Interviewer: We start with a 77-residue minibinder against a bacterial acyl-CoA thioester hydrolase.

The target sequence is: MKAKALLSATTELEVQFFDVDSMRVVWHGNYVKYLEVARCELLKLFDYNYLQMEASGYMWPIVDMRIKYVASAKLSEWITIEASLVEYQTRIKIDYIVRDKTTQKILTKAHTIQVAVEMSTGEMSFNTPQCLLDKLAPFLDKE

The starting binder is: GRREALLAMLREARAVARAALPELDFRMRDFREKGELLVEIDLDYRDADGRRQRRTFEVRAEPSDIGLIPDVLFFEN

Predicted structure:
């Protein structure tokens, strides 16, 4: 299927000593930090990072997360993390692909789903707030 | 309380994930149910003998505790 992400951002980083275990491979949990960095870069593209979310009166907790680890990343290797916005109408769904920068081998695939929660009431919004849809409008007619 | 149960579950899930060989399919889901969160964690992995294993964890949590989940599961030593 060709119809996919509305927009994407790619982050590059070098695996650091504090990311790896005694076997010099990235411990599974540290990928969550890599995903978060890539997600923030994606959110910046439409000016809706965590400060803008707060200013709009909404929190966006992650309510679903899946990470499928396929192969290890090792100390000093460079990796890329591509974060793609694939759903935005009722919730934010982001797909992630982590690759070895040199070989392009897929190391990890993931997704996160966030829903809008009004800060004043603590209640989940059934639809994506208009403030986010307004920020996405410039990207909705790319062709 | 519920907070202690959540933390205990997250620590157990973390131990399983640390023991998983390079392949691991991890999923976390939160449901809202009458003002409470139901937290589910699924781990599908291969153990040291190459056998496919699946662990599922489920606990009720307070909505205010949702911020603890990544910290305990992934970053607490």
């Amino acid at each position: 299927m060709k119809a996919k992400a509305l927009l994407s951002a790619t982050t590059e980083l070098e695996v650091q000593f504090f990311d790896v275990d005694s076997m010099r491979v990235v411990w599974h949990g540290n990928y969550v930090k890599y995903l978060e960095v890539a997600r923030c870069e994606l959110l910046k593209l439409f000016d809706y990072n965590y400060l803008q979310m707060e200013a709009s009166g909404y929190m966006w907790p992650i309510v679903d997360m899946r990470i499928k680890y396929v192969a290890s990343a090792k100390l000093s290797e460079w990796i890329t993390i591509e974060a793609s916005l694939v759903e935005y109408q009722t919730r934010i769904k982001i797909d992630y692909i982590v690759r070895d920068k040199t070989t392009q081998k897929i190391l990890t695939k993931a997704h996160t789903i966030q829903v809008a929660v009004e800060m004043s009431t603590g209640e989940m919004s059934f639809n994506t707030p208009q403030c986010l849809l307004d920020k996405l409008a410039p990207f909705l007619d790319k062709e | 309380g519920r907070r202690e149960a959540l933390l205990a579950m997250l620590r157990e899930a973390r131990a399983v994930a640390r023991a998983a060989l390079p392949e691991l399919d991890f999923r976390m889901r939160d449901f809202r149910e009458k003002g409470e969160l139901l937290v589910e964690i699924d781990l599908d992995y291969r153990d040291a003998d190459g056998r496919r294993q699946r662990r599922t964890f489920e606990v009720r949590a307070e909505p205010s505790d949702i911020g603890l989940i990544p910290d305990v599961l992934f970053f607490e030593n």

How does the binder sit on the target?

Designer: All structures and binding outcomes here are computed rather than measured. The binder's first strand pairs with a target strand, its Leu24, Phe26, Met28 and Asp30 making backbone hydrogen bonds with target Tyr69, Ile67, Met65 and Val63, respectively. Between them, binder Asp25 and Arg27 form salt bridges with target Arg66 and Asp64. The binder's first helix lies against target Trp27 and His28, while Phe74 and Phe75 of its second helix meet the target helix carrying Gly29, Val32 and Lys33. This design is the reference until a candidate improves on it.

Interviewer: Binder Leu38, in the second strand, has no steady contact with the target. Does Leu38Ala make the association less stable?

Designer: Yes, it is predicted to be far less stable, and the binder cannot be placed reliably on the target. No lost interface contact explains this. The leucine may support the binder's own fold.

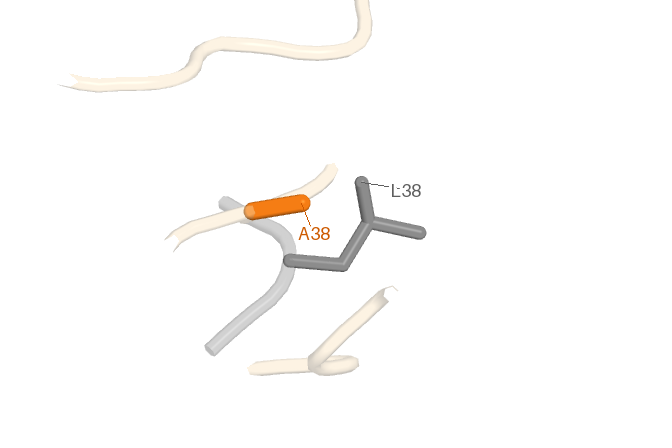
Binder Leu38Ala is overlaid on the reference pose, old side chain gray and new one orange, with no target residue (blue in other close-ups) near enough to draw. Only one of the repeated predictions is pictured each time, with dashes for its possible hydrogen bonds; the description keeps to bonds found in a majority of the models.

Interviewer: Binder Ala20 grazes target His28, loop residue Pro22 makes a backbone hydrogen bond to that histidine, and Phe26 rests against target Met65 and Ile67. How does Ala20Thr/Pro22Ser/Phe26Tyr fare against the reference?

Designer: It fares far worse in the prediction, with no dependable binding arrangement. Tyrosine may bring a hydroxyl into a nonpolar patch, and serine may loosen the loop, but the effects cannot be separated.

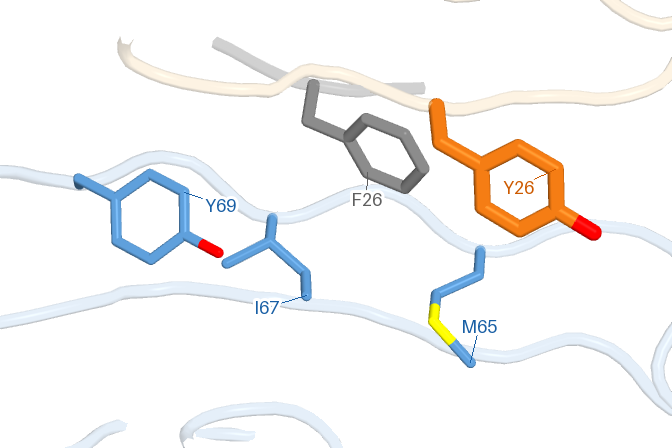
Binder Phe26Tyr is shown with target Met65, Ile67 and Tyr69.

Interviewer: Binder Asp25 pairs with target Arg66 and touches Lys68, while binder Arg29 and Phe75 lie against target Asp64 and Lys33. Tell me if Asp25Pro/Arg29Asn/Phe75Leu compromises binding.

Designer: Yes, predicted binding is severely compromised, and the new contacts are uncertain. Proline removes the charge needed for the salt bridge and may distort the strand, though either of the other mutations could contribute.

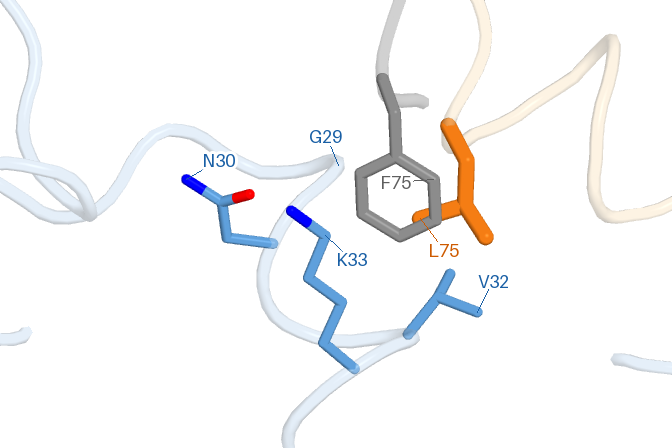
Binder Phe75Leu is shown with target Gly29, Asn30, Val32 and Lys33.

Interviewer: Arg29Leu changes only the binder arginine beside target Asp64. Would you classify it as affinity-enhancing, affinity-reducing or neutral?

Designer: Strongly affinity-reducing, by prediction, with no trustworthy placement of the binder. A positive side chain probably suits the acidic Asp64, even without a defined salt bridge, and leucine offers that carboxylate no polar partner.

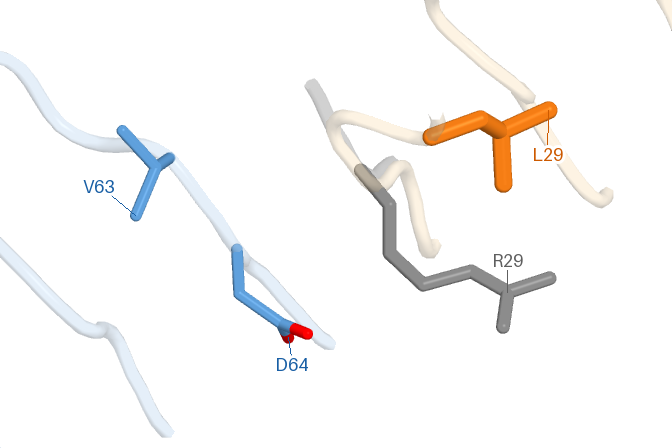
Binder Arg29Leu is overlaid on the reference pose beside target Val63 and Asp64.

Interviewer: Along the binder's first strand, Leu24 touches target His28 and Tyr69, Met28 touches target Met65, and Arg29 touches target Asp64. Is binding lower or higher after Leu24Ile/Met28Leu/Arg29Thr?

Designer: Predicted binding is lower, and the complex is too uncertain to assign contacts. Isoleucine and threonine generally suit strands, so altered side-chain fit or the lost charge seems a likelier cause than a disrupted strand.

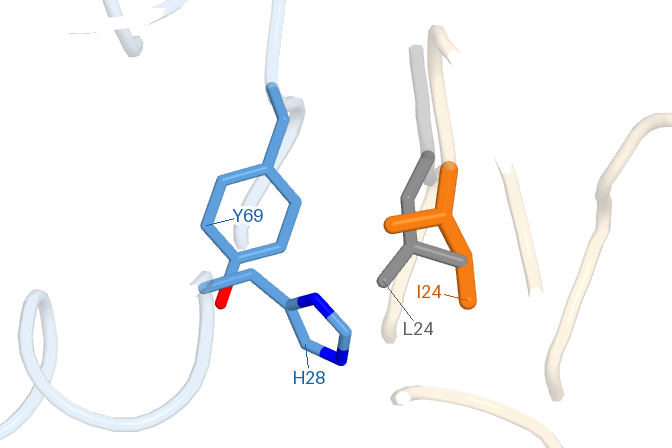
Binder Leu24Ile is shown with target His28 and Tyr69.

Interviewer: Take binder Leu24 alone, with its contacts to target His28 and Tyr69. Would Leu24Ala bind less well than the reference?

Designer: Yes, it is expected to bind far less well, and it finds no convincing position. Alanine can still make backbone hydrogen bonds, so the loss suggests that leucine's nonpolar bulk against the two rings matters too.

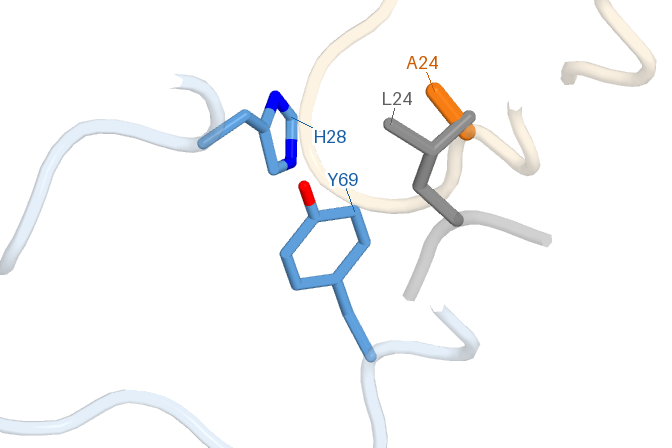
Binder Leu24Ala is shown with target His28 and Tyr69.

Interviewer: Binder Phe74 nestles against target Gly29, Val32 and Met65, and makes a backbone hydrogen bond to target Trp27. Does Phe74Leu destabilize the association?

Designer: Yes, the modelled association is much less stable, and its geometry is unresolved. The ring spans the target's helix and strand. Leucine is also hydrophobic, but probably cannot cover the same surface.

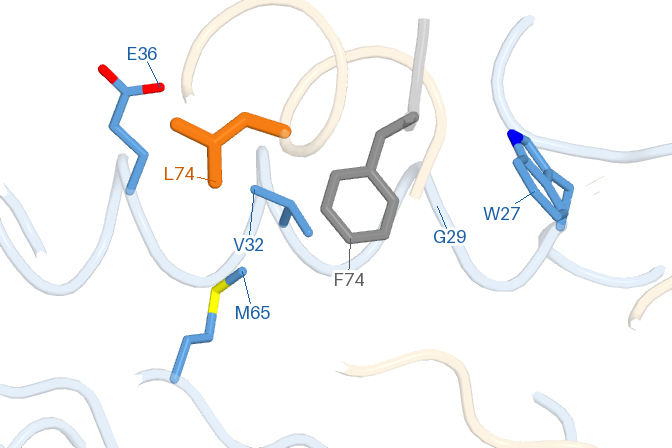
Binder Phe74Leu is overlaid on the reference pose with target Trp27, Gly29, Val32, Glu36 and Met65.

Interviewer: Binder Arg18 leans on target Trp27, Ala20 brushes target His28, and Asp25 meets target Arg66 and Lys68. Briefly, how does Arg18Met/Ala20Val/Asp25Ala compare with the reference?

Designer: It is predicted to fare far worse, with no clear docking position. Alanine cannot keep the salt bridge, and methionine lacks the positive charge that can favor a tryptophan ring. Neither explanation is tested alone.

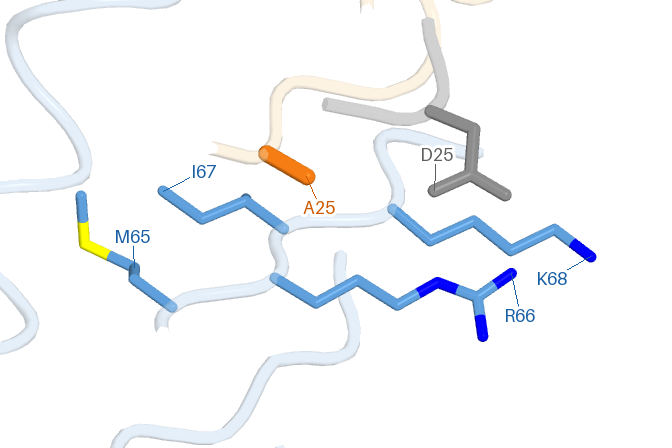
Binder Asp25Ala is overlaid on the reference pose with target Met65, Arg66, Ile67 and Lys68.

Interviewer: Leu24Tyr puts a ring where the binder's leucine meets target His28 and Tyr69. Tell me whether that compromises binding.

Designer: Yes, computed binding is weaker, though the drop is smaller than with alanine. The new contacts are unclear. Tyrosine may retain some useful bulk while fitting less neatly than leucine.

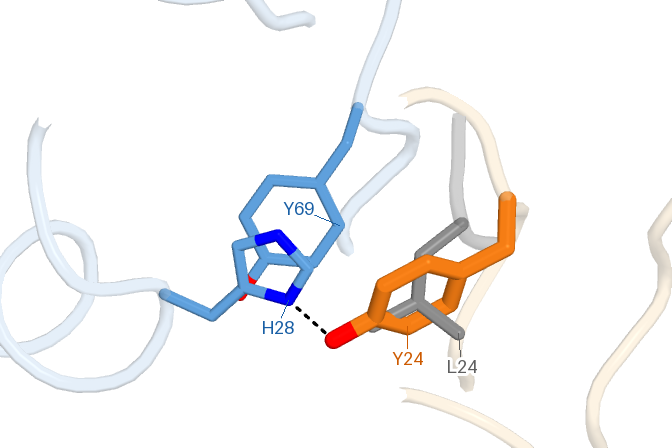
Binder Leu24Tyr is shown with target His28 and Tyr69.

Interviewer: Binder Arg14 touches target Trp27, Ala17 makes a backbone hydrogen bond to target His28, and Met28 pairs with target Met65. Does Arg14Val/Ala17Gln/Met28Trp enhance affinity, reduce it or leave it alone?

Designer: It greatly reduces predicted affinity, leaving no reliable bound structure. Glutamine and tryptophan might crowd the interface, and valine is less favorable in a helix, but no single mutation can be blamed.

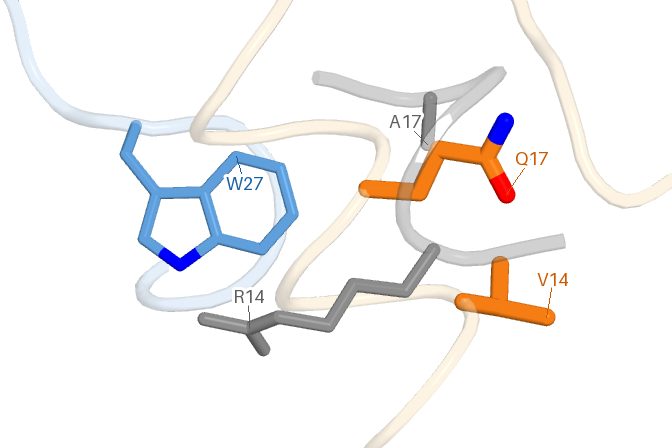
Binder Ala17Gln and Arg14Val are overlaid on the reference pose near target Trp27.

Interviewer: Return to binder Arg29, against target Asp64. Is binding lower or higher after Arg29Pro?

Designer: Much lower in the prediction, with the binder's position undetermined. Like leucine, proline removes the positive charge, a possible common cause. It may also bend the strand between two residues that pair with the target backbone.

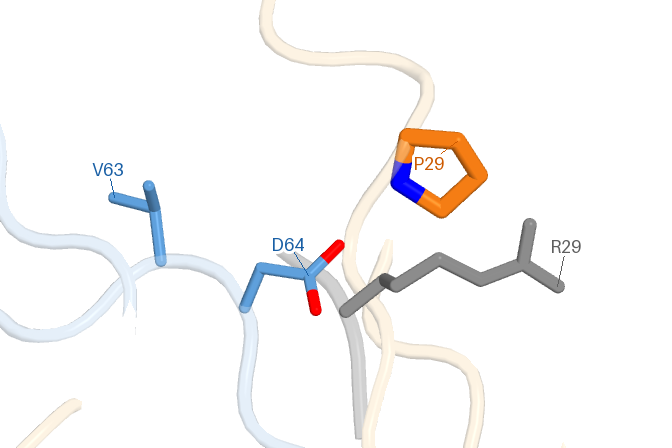
Binder Arg29Pro is overlaid on the reference pose beside target Val63 and Asp64.

Interviewer: Binder Arg14 rests on target Trp27, Leu21 just reaches target His28, and Arg32 skims target Val117 and Gly122. Would Arg14Met/Leu21Ala/Arg32Met bind less well than the reference?

Designer: Yes, far less well by prediction, and no new contacts can be trusted. Two of the old contacts are faint, so the cost may involve the lost positive charges or the binder's internal packing.

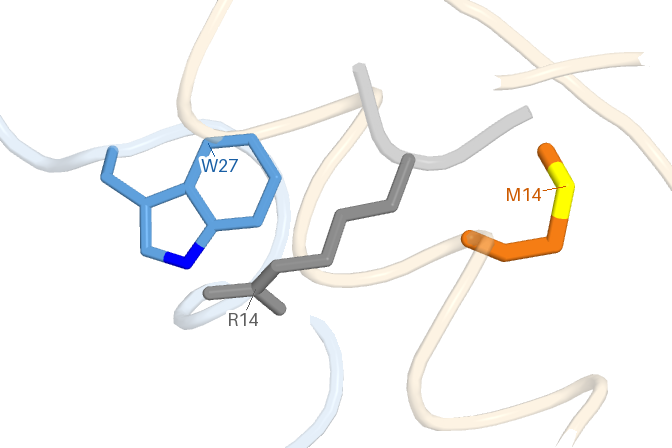
Binder Arg14Met is overlaid on the reference pose near target Trp27.

Interviewer: Binder Ala17 and Leu21 both meet target His28, and binder Arg29 adjoins target Asp64. Does Ala17Glu/Leu21Ser/Arg29Gly make the association less stable?

Designer: Yes, computed stability falls sharply, and no well-defined complex emerges. Losing Arg29 could be enough, judging by its single mutations, though the new charge at 17 and the smaller residue at 21 may contribute.

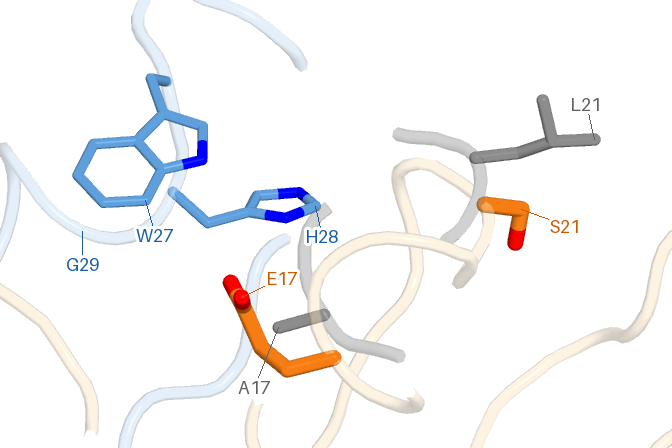
Binder Ala17Glu and Leu21Ser are shown with target Trp27, His28 and Gly29.

Interviewer: Ala20, in the binder's first helix, only lightly contacts target His28. How does Ala20Glu fare?

Designer: Far worse than the reference, the prediction says, with no settled orientation. So faint a contact explains little, but there may be no room for a larger side chain. The candidates containing threonine and valine here fit that idea without proving it.

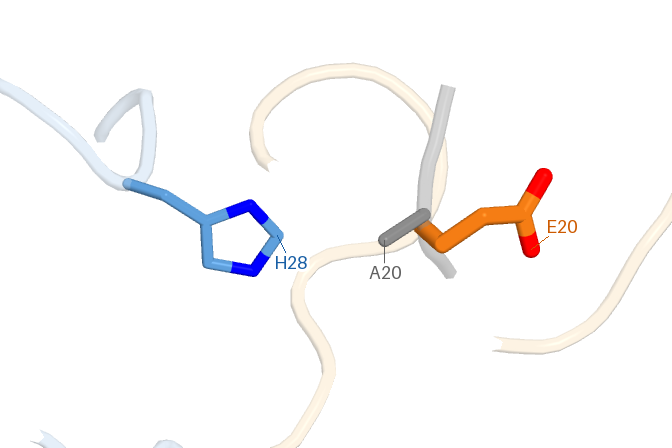
Binder Ala20Glu is overlaid on the reference pose beside target His28.

Interviewer: Binder Glu33, in the first strand, makes no persistent target contact. Tell me if Glu33Arg compromises binding.

Designer: It doesn't; it greatly strengthens predicted binding, and this candidate becomes the reference. Arg33 has no steady target contact either. Elsewhere, binder Asp30 now presses against target Val63, and binder Ile66 against target Pro61. The charge reversal may alter the electrostatics or help this end of the strand settle, but no direct contact explains the gain.

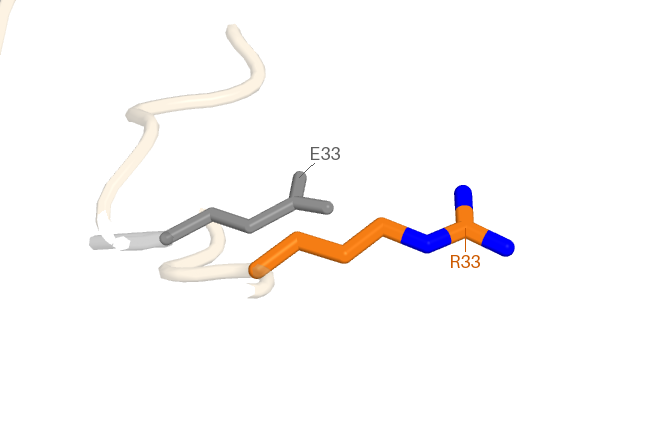
Binder Glu33Arg is shown, with no target residue close enough to draw.

Interviewer: With Arg33 carried forward, binder Asp30 both touches target Val63 and pairs with its backbone. Is Asp30Trp affinity-enhancing, affinity-reducing or neutral?

Designer: About neutral in the prediction, so the reference keeps Asp30. Tryptophan preserves both interactions with Val63. That such different side chains perform alike suggests the backbone pairing is what matters here.

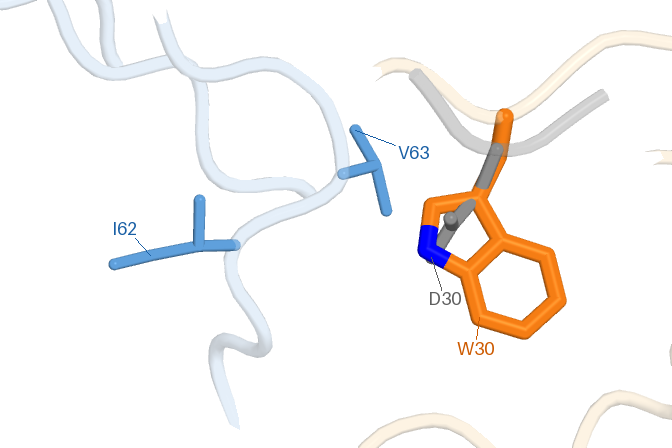
Binder Asp30Trp is shown with target Ile62 and Val63.

Interviewer: Asp30Trp/Val59Ser/Pro70Asp combines that mutation beside target Val63 with changes in the binder's third strand and second helix, where neither old residue steadily touches the target. Is binding lower or higher?

Designer: Predicted binding is higher, making this the new reference. Trp30 keeps the Val63 interactions, while Ser59 and Asp70 make no steady target contact. Binder Leu21 now rests against target His28 and Tyr69, and binder Phe74 recovers the backbone hydrogen bond to target Trp27 seen at the start. Target His28 loses its hydrogen bonds from binder Ala17 and Pro22 and its contact with Leu24. Since Asp30Trp alone is neutral, the gain probably needs one or both other mutations, perhaps through a shift in how the helices sit.

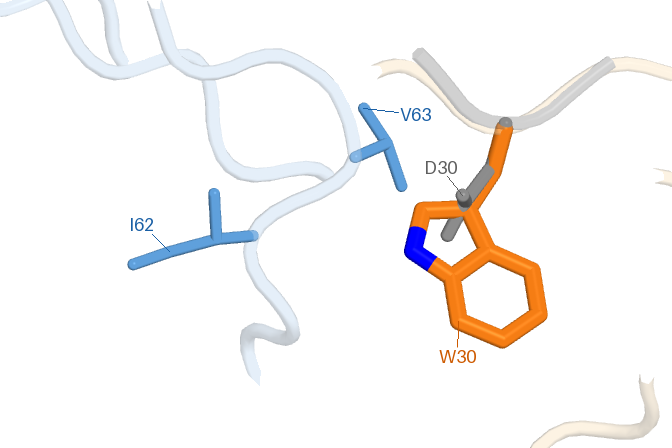
Binder Asp30Trp is shown in this candidate beside target Ile62 and Val63.

Interviewer: Which design is best overall?

Designer: The one carrying Asp30Trp/Glu33Arg/Val59Ser/Pro70Asp. It is predicted to bind far better than the start, and its interface is modelled with confidence.

Its sequence is: GRREALLAMLREARAVARAALPELDFRMRWFRRKGELLVEIDLDYRDADGRRQRRTFESRAEPSDIGLIDDVLFFEN

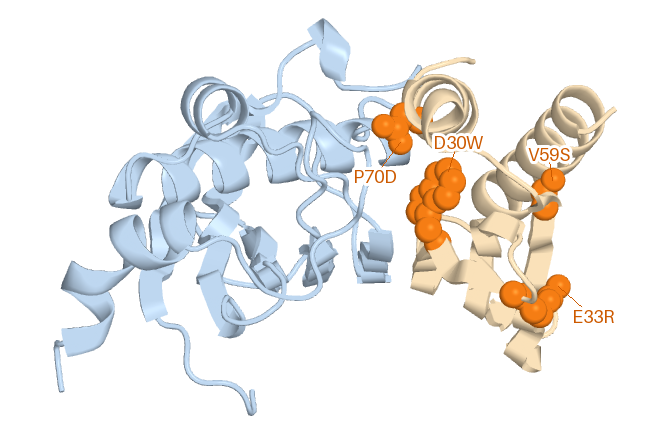
The whole final complex is shown with the target pale blue, the binder pale orange and the side chains that differ from the start as orange spheres.

Interviewer: What does this target want from a binder?

Designer: The predictions favor a strand whose positions 24, 26, 28 and 30 pair with the target backbone from Tyr69 to Val63. Its charges complement the target's, with binder Asp25 facing target Arg66, and binder Arg27 and Arg29 beside target Asp64. Leucine is the best residue tried at binder position 24, while position 30 accepts aspartate or tryptophan.

Around that strand, they favor the ring of binder Phe74 against target Gly29, Val32 and Met65. Binder Arg18 on target Trp27, Leu21 on target His28 and Tyr69, and Phe75 on target Lys33 complete the interface, though none is tested alone. Away from direct contact, they strongly favor arginine over glutamate at binder position 33, and support Ser59 and Asp70 as part of a combination.

In the binder, the predictions argue against shrinking Leu24, Leu38 or Phe74, replacing Arg29, putting proline in the pairing strand, or placing glutamate at position 20.